# Tuning an antibody against bacterial lactoylglutathione lyase

The target, lactoylglutathione lyase: MRILHTMLRVGNLDKSIVFYTQVLGMRLLRQKEYPQGRFTNAFLGYGPETKESALELTYNWGKNDYEIGTGFGHIAINVKDVYQATAAAKAMGVKITREAGPMNAGDTIVAFLKDPDGYEIELLSK

The starting antibody Fv, with heavy (HC) and light (LC) chains each numbered sequentially: VH: QVQLVQSGAEVKKPGASVKVSCETSGYTFTDYYISWVRQAPGHGLEWMGWIRFGKGKTNYAQKLQGRVTMTTDTSTSTAYMELRSLRSDDTAVYYCARARRNSRTLHYWGQGTLVTVSS VL: DIQMTQSPSSVSASVGDRVTITCRASQGIMFDLAWFQHKPGKAPKLLIYAFLRLHSGVPSRFSGSGSGTDFTLTISSLQPEDFATYYCQQEYNKPRTFGQGTRLEIK

The two are predicted to dock like this:
């Protein structure tokens, strides 16, 4: 068993695709409209879906805002250099919610940023 | 294919009102926004506001607040922009425009409507 | 309101030249920028959206770049049909303001 994808609901699909491709280096794998259900989804990732998990972005037509609530934490992205990735994102105008640096409980370097809908993304190196 | 067809040119006197129509076709959905943009002679493009088609929710540029009313008629797939208390500096070409589904960027534009305000 | 300032106000260039037009926002707008081409008597035409994505049917000689507050439209080799006025528009906040325009004229 493996996780095939994680889905996020987004208010502006084109903007979110740009964020995940330009900031986080993903590729747009596929995109399809479903008129009967009145939604569009897009799948992004770093490799083929047969081997690697994807991020699904779902746009419900006409729905521009979502309440994230208190139960969602973040999605973590492996990066080669957290300082470098965070600096690059900041230069692009991405909101950084925690600057790159060690966690208080250890020496792991982490940073946090927000996507266009306010979903938190954790950057770390493994 | 999406098309936006606007009403014809109008000549108005100061103090009058004008109502420009924008008929949409080639779209199977009613839940979208129509934006209005104008260009005065010798000037750049100016965003006037938008209306959510069918739902009536509007947002107007503050400089036009109180003088502009945007409406829609879903039975005819038509959006309207009315500008009241016209002044000579309201002389402009008025455009309606809309985004494609998954975007807020203005992909489709009407042909423009010249409104001339002169005494 | 977010002010969009374009530079230069006008440029004279020859067919085949490379032209760069800049747009600066008065505050951060992330990726929420579009570029339009406008010719007299015609409706504005979308060229670039999300600051770098080329609209369908637009020639590949057009490209966009930038981030945050500073954005650039580049035409790599001017063609006769490219002489027009170019506008940026921010889509980050209402009102969705345009830059003042850059007129591109034949030399």
């Amino acid at each position: 068993m493996r996780i095939l994808h994680t889905m996020l609901r987004v208010g502006n699909l084109d903007k979110s695709i740009v964020f995940y491709t330009q900031v986080l280096g993903m590729r747009l794998l596929r995109q399809k409209e479903y008129p009967q259900g009145r939604f569009t989804n897009a799948f992004l990732g770093y490799g083929p879906e047969t081997k690697e998990s994807a991020l699904e972005l779902t746009y419900n037509w006409g729905k521009n805002d979502y309440e994230i609530g208190t139960g969602f934490g973040h999605i973590a992205i492996n990066v080669k250099d957290v300082y470098q990735a965070t600096a690059a994102a900041k230069a692009m105008g991405v909101k950084i919610t925690r600057e790159a640096g060690p966690m208080n409980a250890g020496d792991t370097i982490v940073a946090f940023l927000k996507d266009p809908d306010g979903y938190e993304i954790e950057l770390l190196s493994k | 294919q999406v098309q936006l067809v606007q009403s014809g040119a109008e000549v108005k006197k100061p103090g009058a009102s004008v109502k420009v129509s924008c008929e949409t076709s080639g779209y199977t959905f009613t839940d979208y926004y129509i934006s209005w943009v104008r260009q005065a002679p010798g000037h750049g493009l100016e965003w006037m506001g938008w209306i959510r088609f069918g739902k009536g929710k509007t947002n107007y540029a503050q400089k036009l607040q109180g003088r502009v009313t945007m409406t829609t008629d879903t039975s005819t797939s038509t959006a309207y922009m009315e500008l009241r208390s016209l002044r000579s500096d309201d002389t402009a070409v008025y455009y309606c425009a809309r985004a494609r589904r998954n975007s807020r960027t203005l992909h489709y534009w009407g042909q423009g409507t010249l409104v001339t305000v002169s005494s | 309101d977010i002010q969009m300032t374009q530079s230069p106000s006008s440029v004279s260039a020859s067919v085949g030249d490379r032209v760069t037009i800049t747009c600066r926002a008065s505050q951060g707008i992330m990726f929420d920028l579009a570029w339009f081409q406008h010719k007299p008597g015609k409706a504005p035409k979308l060229l670039i959206y999300a600051f770098l994505r080329l609209h369908s049917g637009v020639p590949s000689r057009f490209s966009g770049s930038g981030s945050g507050t500073d954005f650039t439209l580049t035409i790599s080799s001017l063609q006769p049909e490219d002489f027009a006025t170019y506008y940026c528009q921010q889509e980050y906040n209402k009102p969705r303001t345009f830059g003042q325009g850059t007129r591109l004229e034949i030399k």

All structures and effects of substitutions described here are computed predictions, not measurements.

## HC R101G and LC Y49N

HC Arg101 forms a salt bridge with the target's Glu33 and rests on its Trp61, while LC Tyr49 lies against target Asp14. What happens when both shrink?

Predicted affinity falls, so the starting design remains the reference, the best so far. The model cannot place this candidate reliably, plausibly because glycine offers Glu33 and Trp61 no side chain.

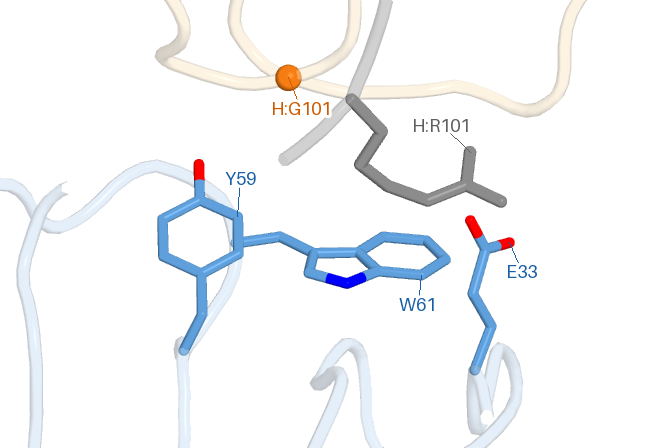
HC R101G near Glu33, Tyr59 and Trp61, with the old side chain gray, the new residue orange and the target's residues blue. In every panel, a dashed line is a polar contact in that particular model; the text follows the consensus of the predictions, so the two can differ.

## LC R53M/R96Y

Does the light chain need these arginines? LC Arg53 sits against target Val18, and LC Arg96 has no lasting contact.

Without them predicted affinity rises, and both substitutions enter the reference. Met53 keeps the Val18 contact, while Tyr96 stays off the target. Methionine probably suits a hydrophobic helix residue better than arginine does, though either substitution could be responsible.

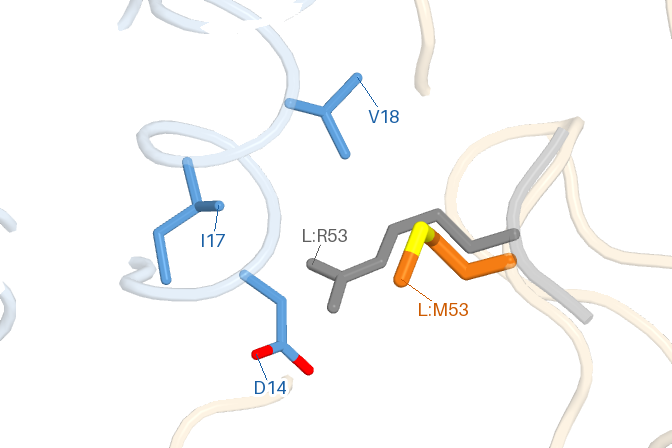
LC R53M beside target Asp14, Ile17 and Val18.

## HC Y33T and LC Y49K

HC Tyr33 grazes target Asn64, and LC Tyr49 leans on target Asp14. How do threonine and lysine compare?

They lower predicted affinity and are dropped. Thr33 makes no consistent contact. Lys49 forms a salt bridge with Asp14, but HC Arg100 loses its own, suggesting that the new pairing merely displaces an existing one.

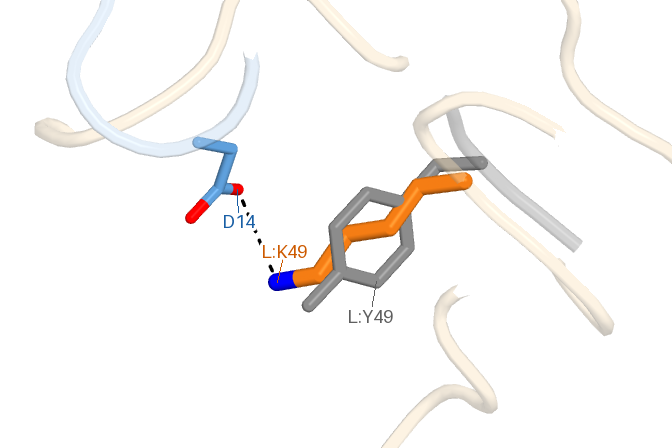
LC Y49K next to target Asp14.

## HC Y27L/R101K/N102Q and LC Y49D

In the third heavy-chain loop, Arg101 engages target Glu33 and Trp61, while Asn102 nestles against target Leu13 and hydrogen-bonds to Glu33, Thr40 and the Asp14 backbone. LC Tyr49 also meets Asp14, and HC Tyr27 has no regular partner. Can all four change together?

Predicted affinity falls sharply, and the candidate, which has no dependable docking position, is set aside. Aspartate at LC 49 may repel Asp14, and the loop substitutions may disturb the bonds around Glu33.

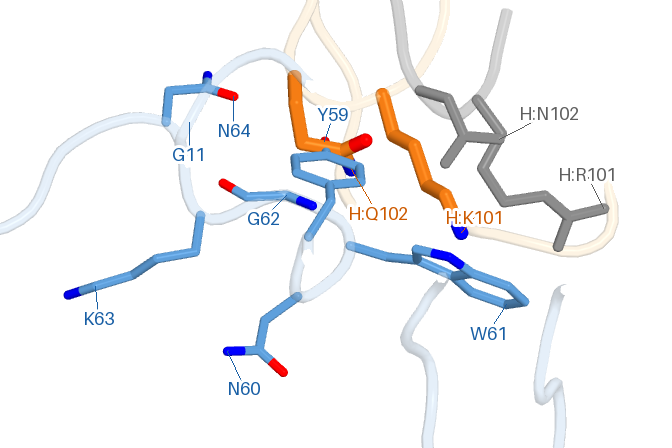
HC R101K/N102Q laid onto the reference pose, near target Gly11, Tyr59, Trp61 and Asn64.

## HC T30R and LC F31G/D32E/L52I

LC Phe31 covers the target's Val18, Phe19, Val23 and Met92. LC Asp32 pairs with target Lys15, LC Leu52 touches target Gln22, and HC Thr30 brushes target Arg38. What does replacing them do?

The result is a large fall in predicted affinity, with no settled arrangement of the complex, and the reference stands. Taking the ring off a hydrophobic patch is a likely cause, although the other substitutions may contribute.

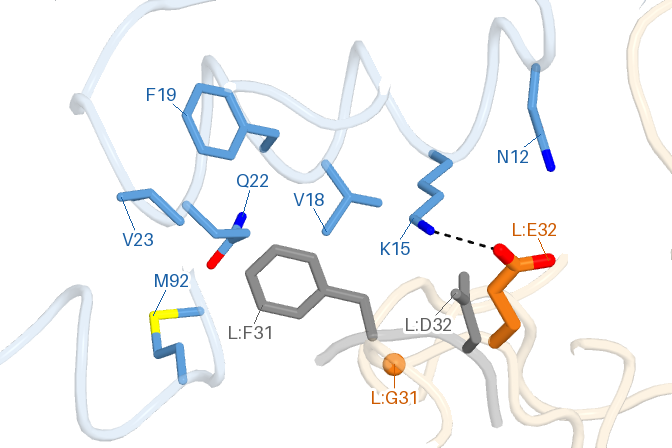
LC F31G/D32E with target Lys15, Val18, Phe19, Val23 and Met92.

## HC F53P/R101H/R104N and LC H55Q

HC Arg101 bridges to target Glu33 and lies on Trp61, and HC Arg104 contacts target Asn64. Neither HC Phe53 nor LC His55 holds a contact. How does this set of replacements fare?

Predicted affinity rises substantially, and all four are carried forward. His101 hydrogen-bonds to Glu33 and still meets Trp61, so the salt bridge appears dispensable when a polar ring serves both neighbours. Asn104 settles against target Asn12.

Elsewhere, HC Thr28 gains a hydrogen bond to target Arg38, and HC Asp31 engages target Trp61 and the Gly62 backbone. Some contacts go, including that of HC Phe29 with Trp61. The gain may reflect this wider rearrangement and cannot be assigned to one substitution.

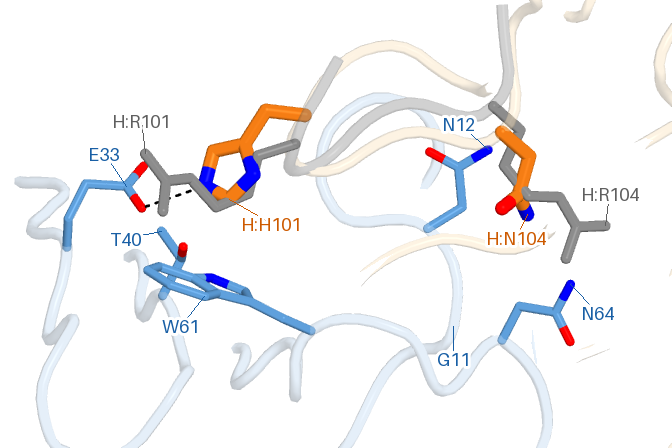
HC R101H/R104N among target Asn12, Glu33, Trp61 and Asn64.

## HC D31N and LC D32E

HC Asp31 makes a salt bridge with target Arg38 alongside its Trp61 and Gly62 contacts, and LC Asp32 makes one with target Lys15. Can close chemical relatives stand in?

Predicted affinity drops steeply, so both aspartates stay. No convincing complex emerges. Asparagine removes a charge and glutamate pushes one farther out, and either could spoil a closely fitted ion pair.

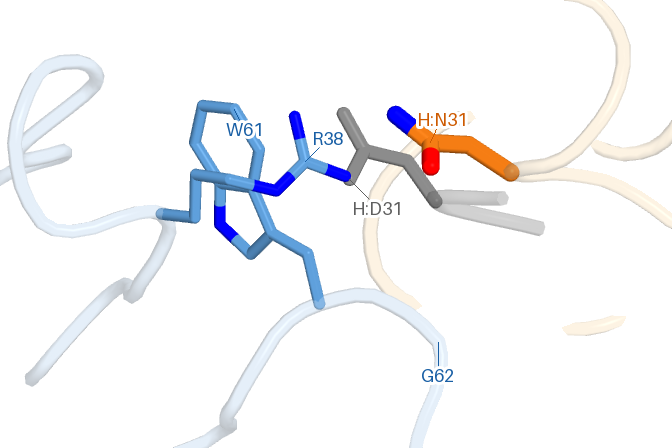
HC D31N by target Arg38, Trp61 and Gly62.

## HC T30S/S103Y/N104L and LC F31L

HC Thr30 skims target Gly62, HC Ser103 touches target Asp14, and HC Asn104 meets target Asn12. LC Phe31 spans the target's Val18, Gln22 and Met92. What follows from changing all of them?

The candidate falls far below the reference in predicted affinity and is discarded. Leu31 retains only Val18, Leu104 hardly reaches Asn12, and Tyr103 lies against target Asn64. Ser30 grazes target Arg38, which loses its hydrogen bond to HC Thr28. Poorer coverage of the helical patch is one plausible cost.

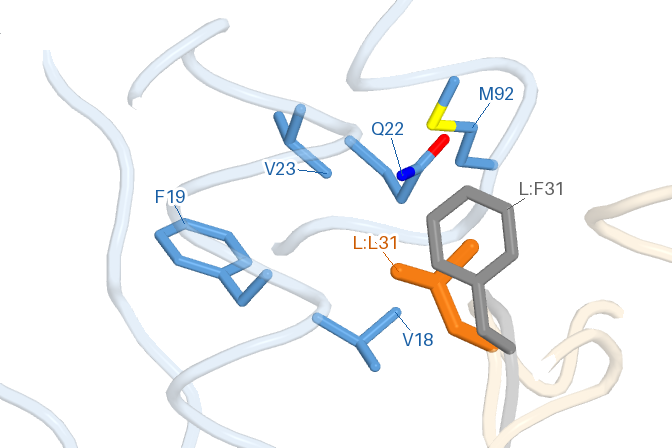
LC F31L facing target Val18, Phe19, Gln22, Val23 and Met92.

## HC N102S and LC D32Q

HC Asn102 fits among target Leu13, Thr40 and Tyr59, with hydrogen bonds to Glu33 and Thr40. LC Asp32 pairs with target Lys15. Will serine and glutamine serve?

Predicted affinity falls, and neither is kept. Ser102 preserves the backbone bonds to target Leu13 and Asp14 and the Tyr59 contact, but lets go of Glu33 and Thr40. Gln32 touches Lys15 without a salt bridge, and that missing charge may account for part of the decline.

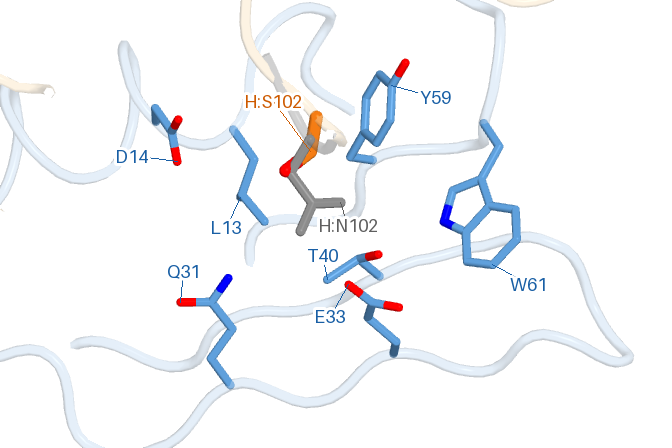
HC N102S amid target Leu13, Asp14, Glu33, Thr40 and Tyr59.

## HC Y32D and LC F31N

What if two aromatic residues become small and polar? HC Tyr32 only just reaches target Gly62, whereas LC Phe31 rests on target Val18, Gln22 and Met92.

A steep fall in predicted affinity leaves the reference in place. The model finds no trustworthy pose, perhaps because asparagine is a poor partner for a largely hydrophobic surface.

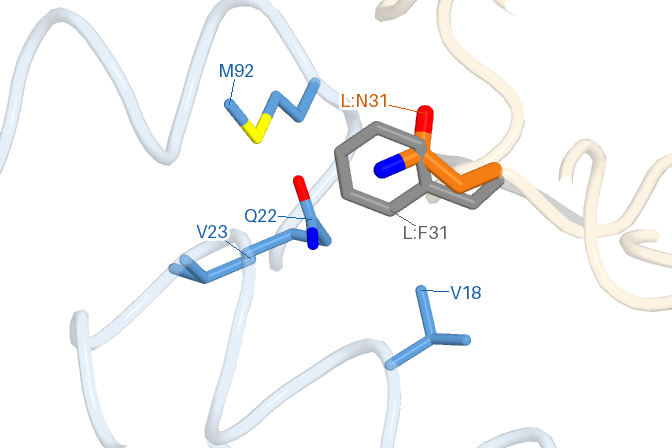
LC F31N opposite target Val18, Gln22, Val23 and Met92.

## HC R52K/N102K

HC Arg52 hydrogen-bonds to the target's Gly62 backbone but presses against its Lys63, another positive charge. HC Asn102 bonds to target Glu33 and Thr40. What does lysine do at both positions?

Predicted affinity is essentially unchanged, and the reference is retained. Lys52 keeps Gly62, clears Lys63 and bonds to target Asn64. Lys102 holds the backbone bonds to target Leu13 and Asp14, trading Glu33 and Thr40 for a salt bridge with Asp14. These gains may offset the losses, which extend to HC Thr28 and Asp31 contacts.

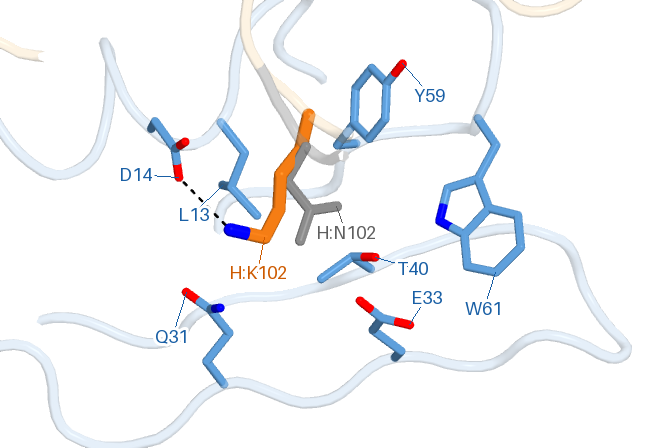
HC N102K with target Leu13, Asp14, Glu33, Thr40 and Tyr59.

## HC T28I and LC Y49K

HC Thr28 hydrogen-bonds to target Arg38, and LC Tyr49 now only brushes target Asp14. How do isoleucine and lysine perform in this setting?

Predicted affinity goes down, and the pair is left behind. Ile28 touches Arg38 without the hydrogen bond, and Lys49 again bridges to Asp14. The pose shifts, with HC Arg100 engaging target Glu33 and Tyr59. Competition for Asp14 and the lost hydroxyl are both possible causes.

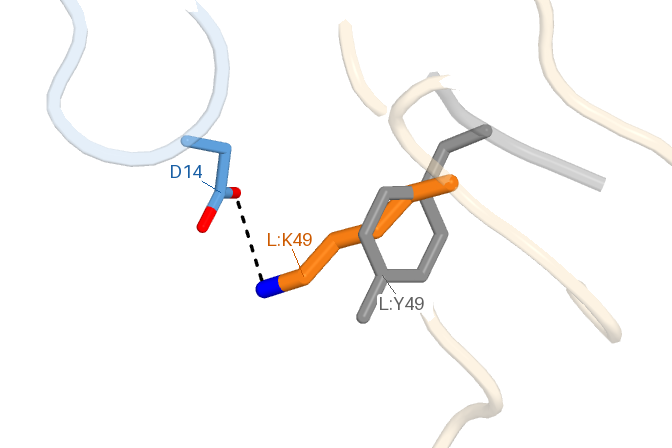
LC Y49K alongside target Asp14.

## HC N104Q and LC G28Y

Is there room for larger side chains? HC Asn104 lies against target Asn12, and LC Gly28 makes slight contact with target Met92 and Gly93.

Predicted affinity falls a long way, so the reference holds. Tyr28 rests on Gly93, while Gln104 nearly loses Asn12. HC Asn102 gives up its bond to target Glu33, and LC Met30 leaves target Phe19. The added bulk may unsettle these neighbours, but the contacts only partly explain so large a fall.

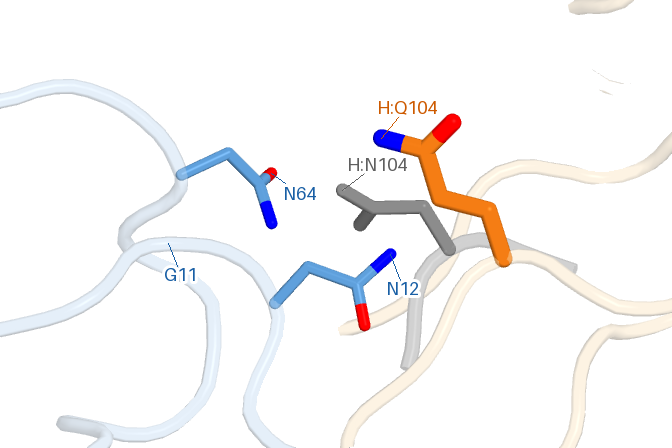
HC N104Q near target Gly11, Asn12 and Asn64.

## HC D31W/N102D

HC Asp31 engages target Arg38, Trp61 and Gly62, and HC Asn102 bonds to target Leu13, Asp14, Glu33 and Thr40. What comes of a large ring at the first site and an acid at the second?

Predicted affinity plunges, the placement becomes uncertain, and neither substitution is adopted. Tryptophan cannot form the Arg38 salt bridge, and Asp102 would probably be repelled by Asp14 and Glu33.

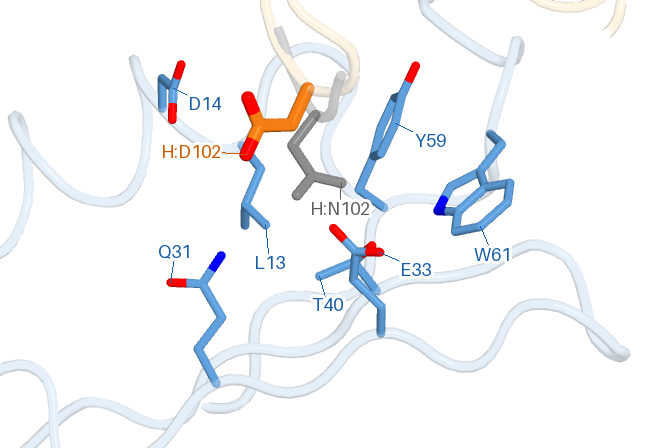
HC N102D among target Leu13, Asp14, Glu33, Thr40 and Tyr59.

## HC R52N and LC F51S

HC Arg52 still bonds to target Gly62 while crowding Lys63, and LC Phe51 has no stable contact. Do smaller polar residues change the picture?

Predicted affinity rises, making this candidate the reference. Asn52 only skims Gly62, and Ser51 stays off the target. HC Ser103 gains a hydrogen bond to target Asp14, LC Tyr49 returns to that residue, and LC Leu52 meets target Gln22, although HC Asn104 leaves target Asn12. Relief of the repulsion with Lys63 may help, but the lysine candidate also cleared it without a net gain, and F51S could matter too.

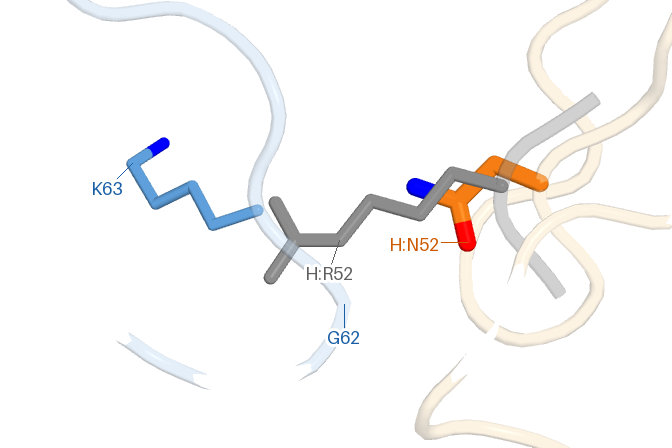
HC R52N beside target Gly62 and Lys63.

## HC G54A and LC L52I

HC Gly54 has no persistent contact, and LC Leu52 sits against target Gln22. Do an extra methyl group and a relocated branch matter?

Predicted affinity holds about level, and the reference is kept. Ala54 gains no contact and Ile52 meets Gln22 as leucine does, which probably explains the tie.

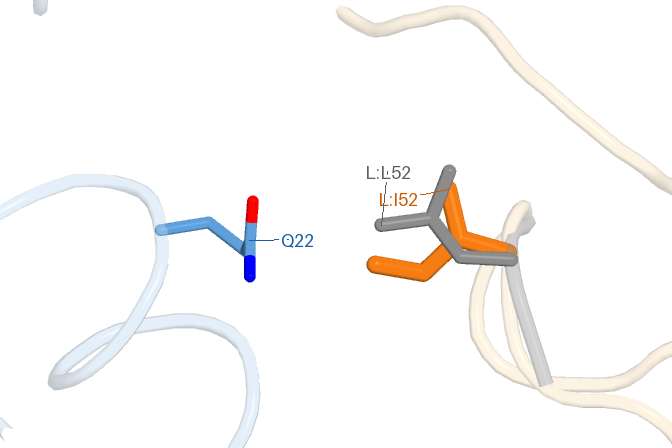
LC L52I against target Gln22.

## The resulting design

The best design overall carries HC R52N/F53P/R101H/R104N and LC F51S/R53M/H55Q/R96Y. Its predicted affinity is far above that of the start, and its interface is modelled with confidence.

Its sequence: VH: QVQLVQSGAEVKKPGASVKVSCETSGYTFTDYYISWVRQAPGHGLEWMGWINPGKGKTNYAQKLQGRVTMTTDTSTSTAYMELRSLRSDDTAVYYCARARHNSNTLHYWGQGTLVTVSS VL: DIQMTQSPSSVSASVGDRVTITCRASQGIMFDLAWFQHKPGKAPKLLIYASLMLQSGVPSRFSGSGSGTDFTLTISSLQPEDFATYYCQQEYNKPYTFGQGTRLEIK

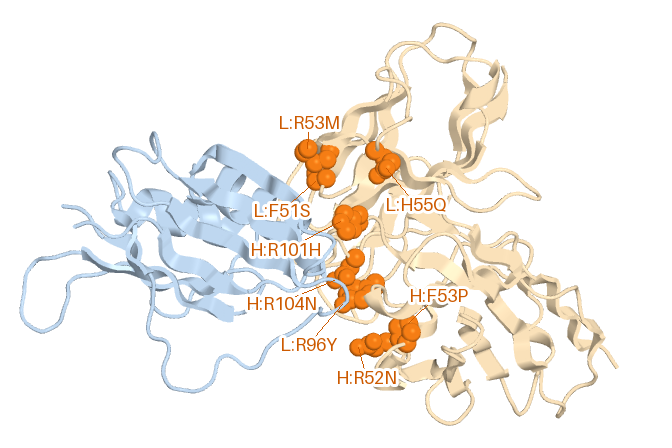
The whole final complex, with the target pale blue, the binder pale orange and side chains that differ from the start as orange spheres.

## What this target wants

Every candidate combines substitutions, so preferences at single positions are inferences.

On the target's helices, the predictions favor an aromatic ring at LC 31 over Val18, Gln22 and Met92, with LC Met30 covering Phe19 nearby. They also favor aspartate at LC 32 opposite target Lys15. Every candidate replacing LC Phe31 or Asp32 loses predicted affinity.

Around the target's strands and loops, they favor an acid at HC 31 and a hydroxyl at HC 28 for Arg38, and histidine at HC 101 for Glu33 and Trp61. HC 102 bonds through its backbone to target Leu13 and Asp14. Asparagine suits it, and lysine is tolerated alongside HC R52K. Small, neutral asparagine also appears to suit HC 52 and HC 104.

Target Asp14 is already served by HC Arg100, HC Ser103 and LC Tyr49, and the predictions argue against adding either charge at LC 49. They also disfavor an acid at HC 102 and larger replacements for HC Asn104, and they suggest avoiding a positive charge pressed against target Lys63 or laid on target Val18.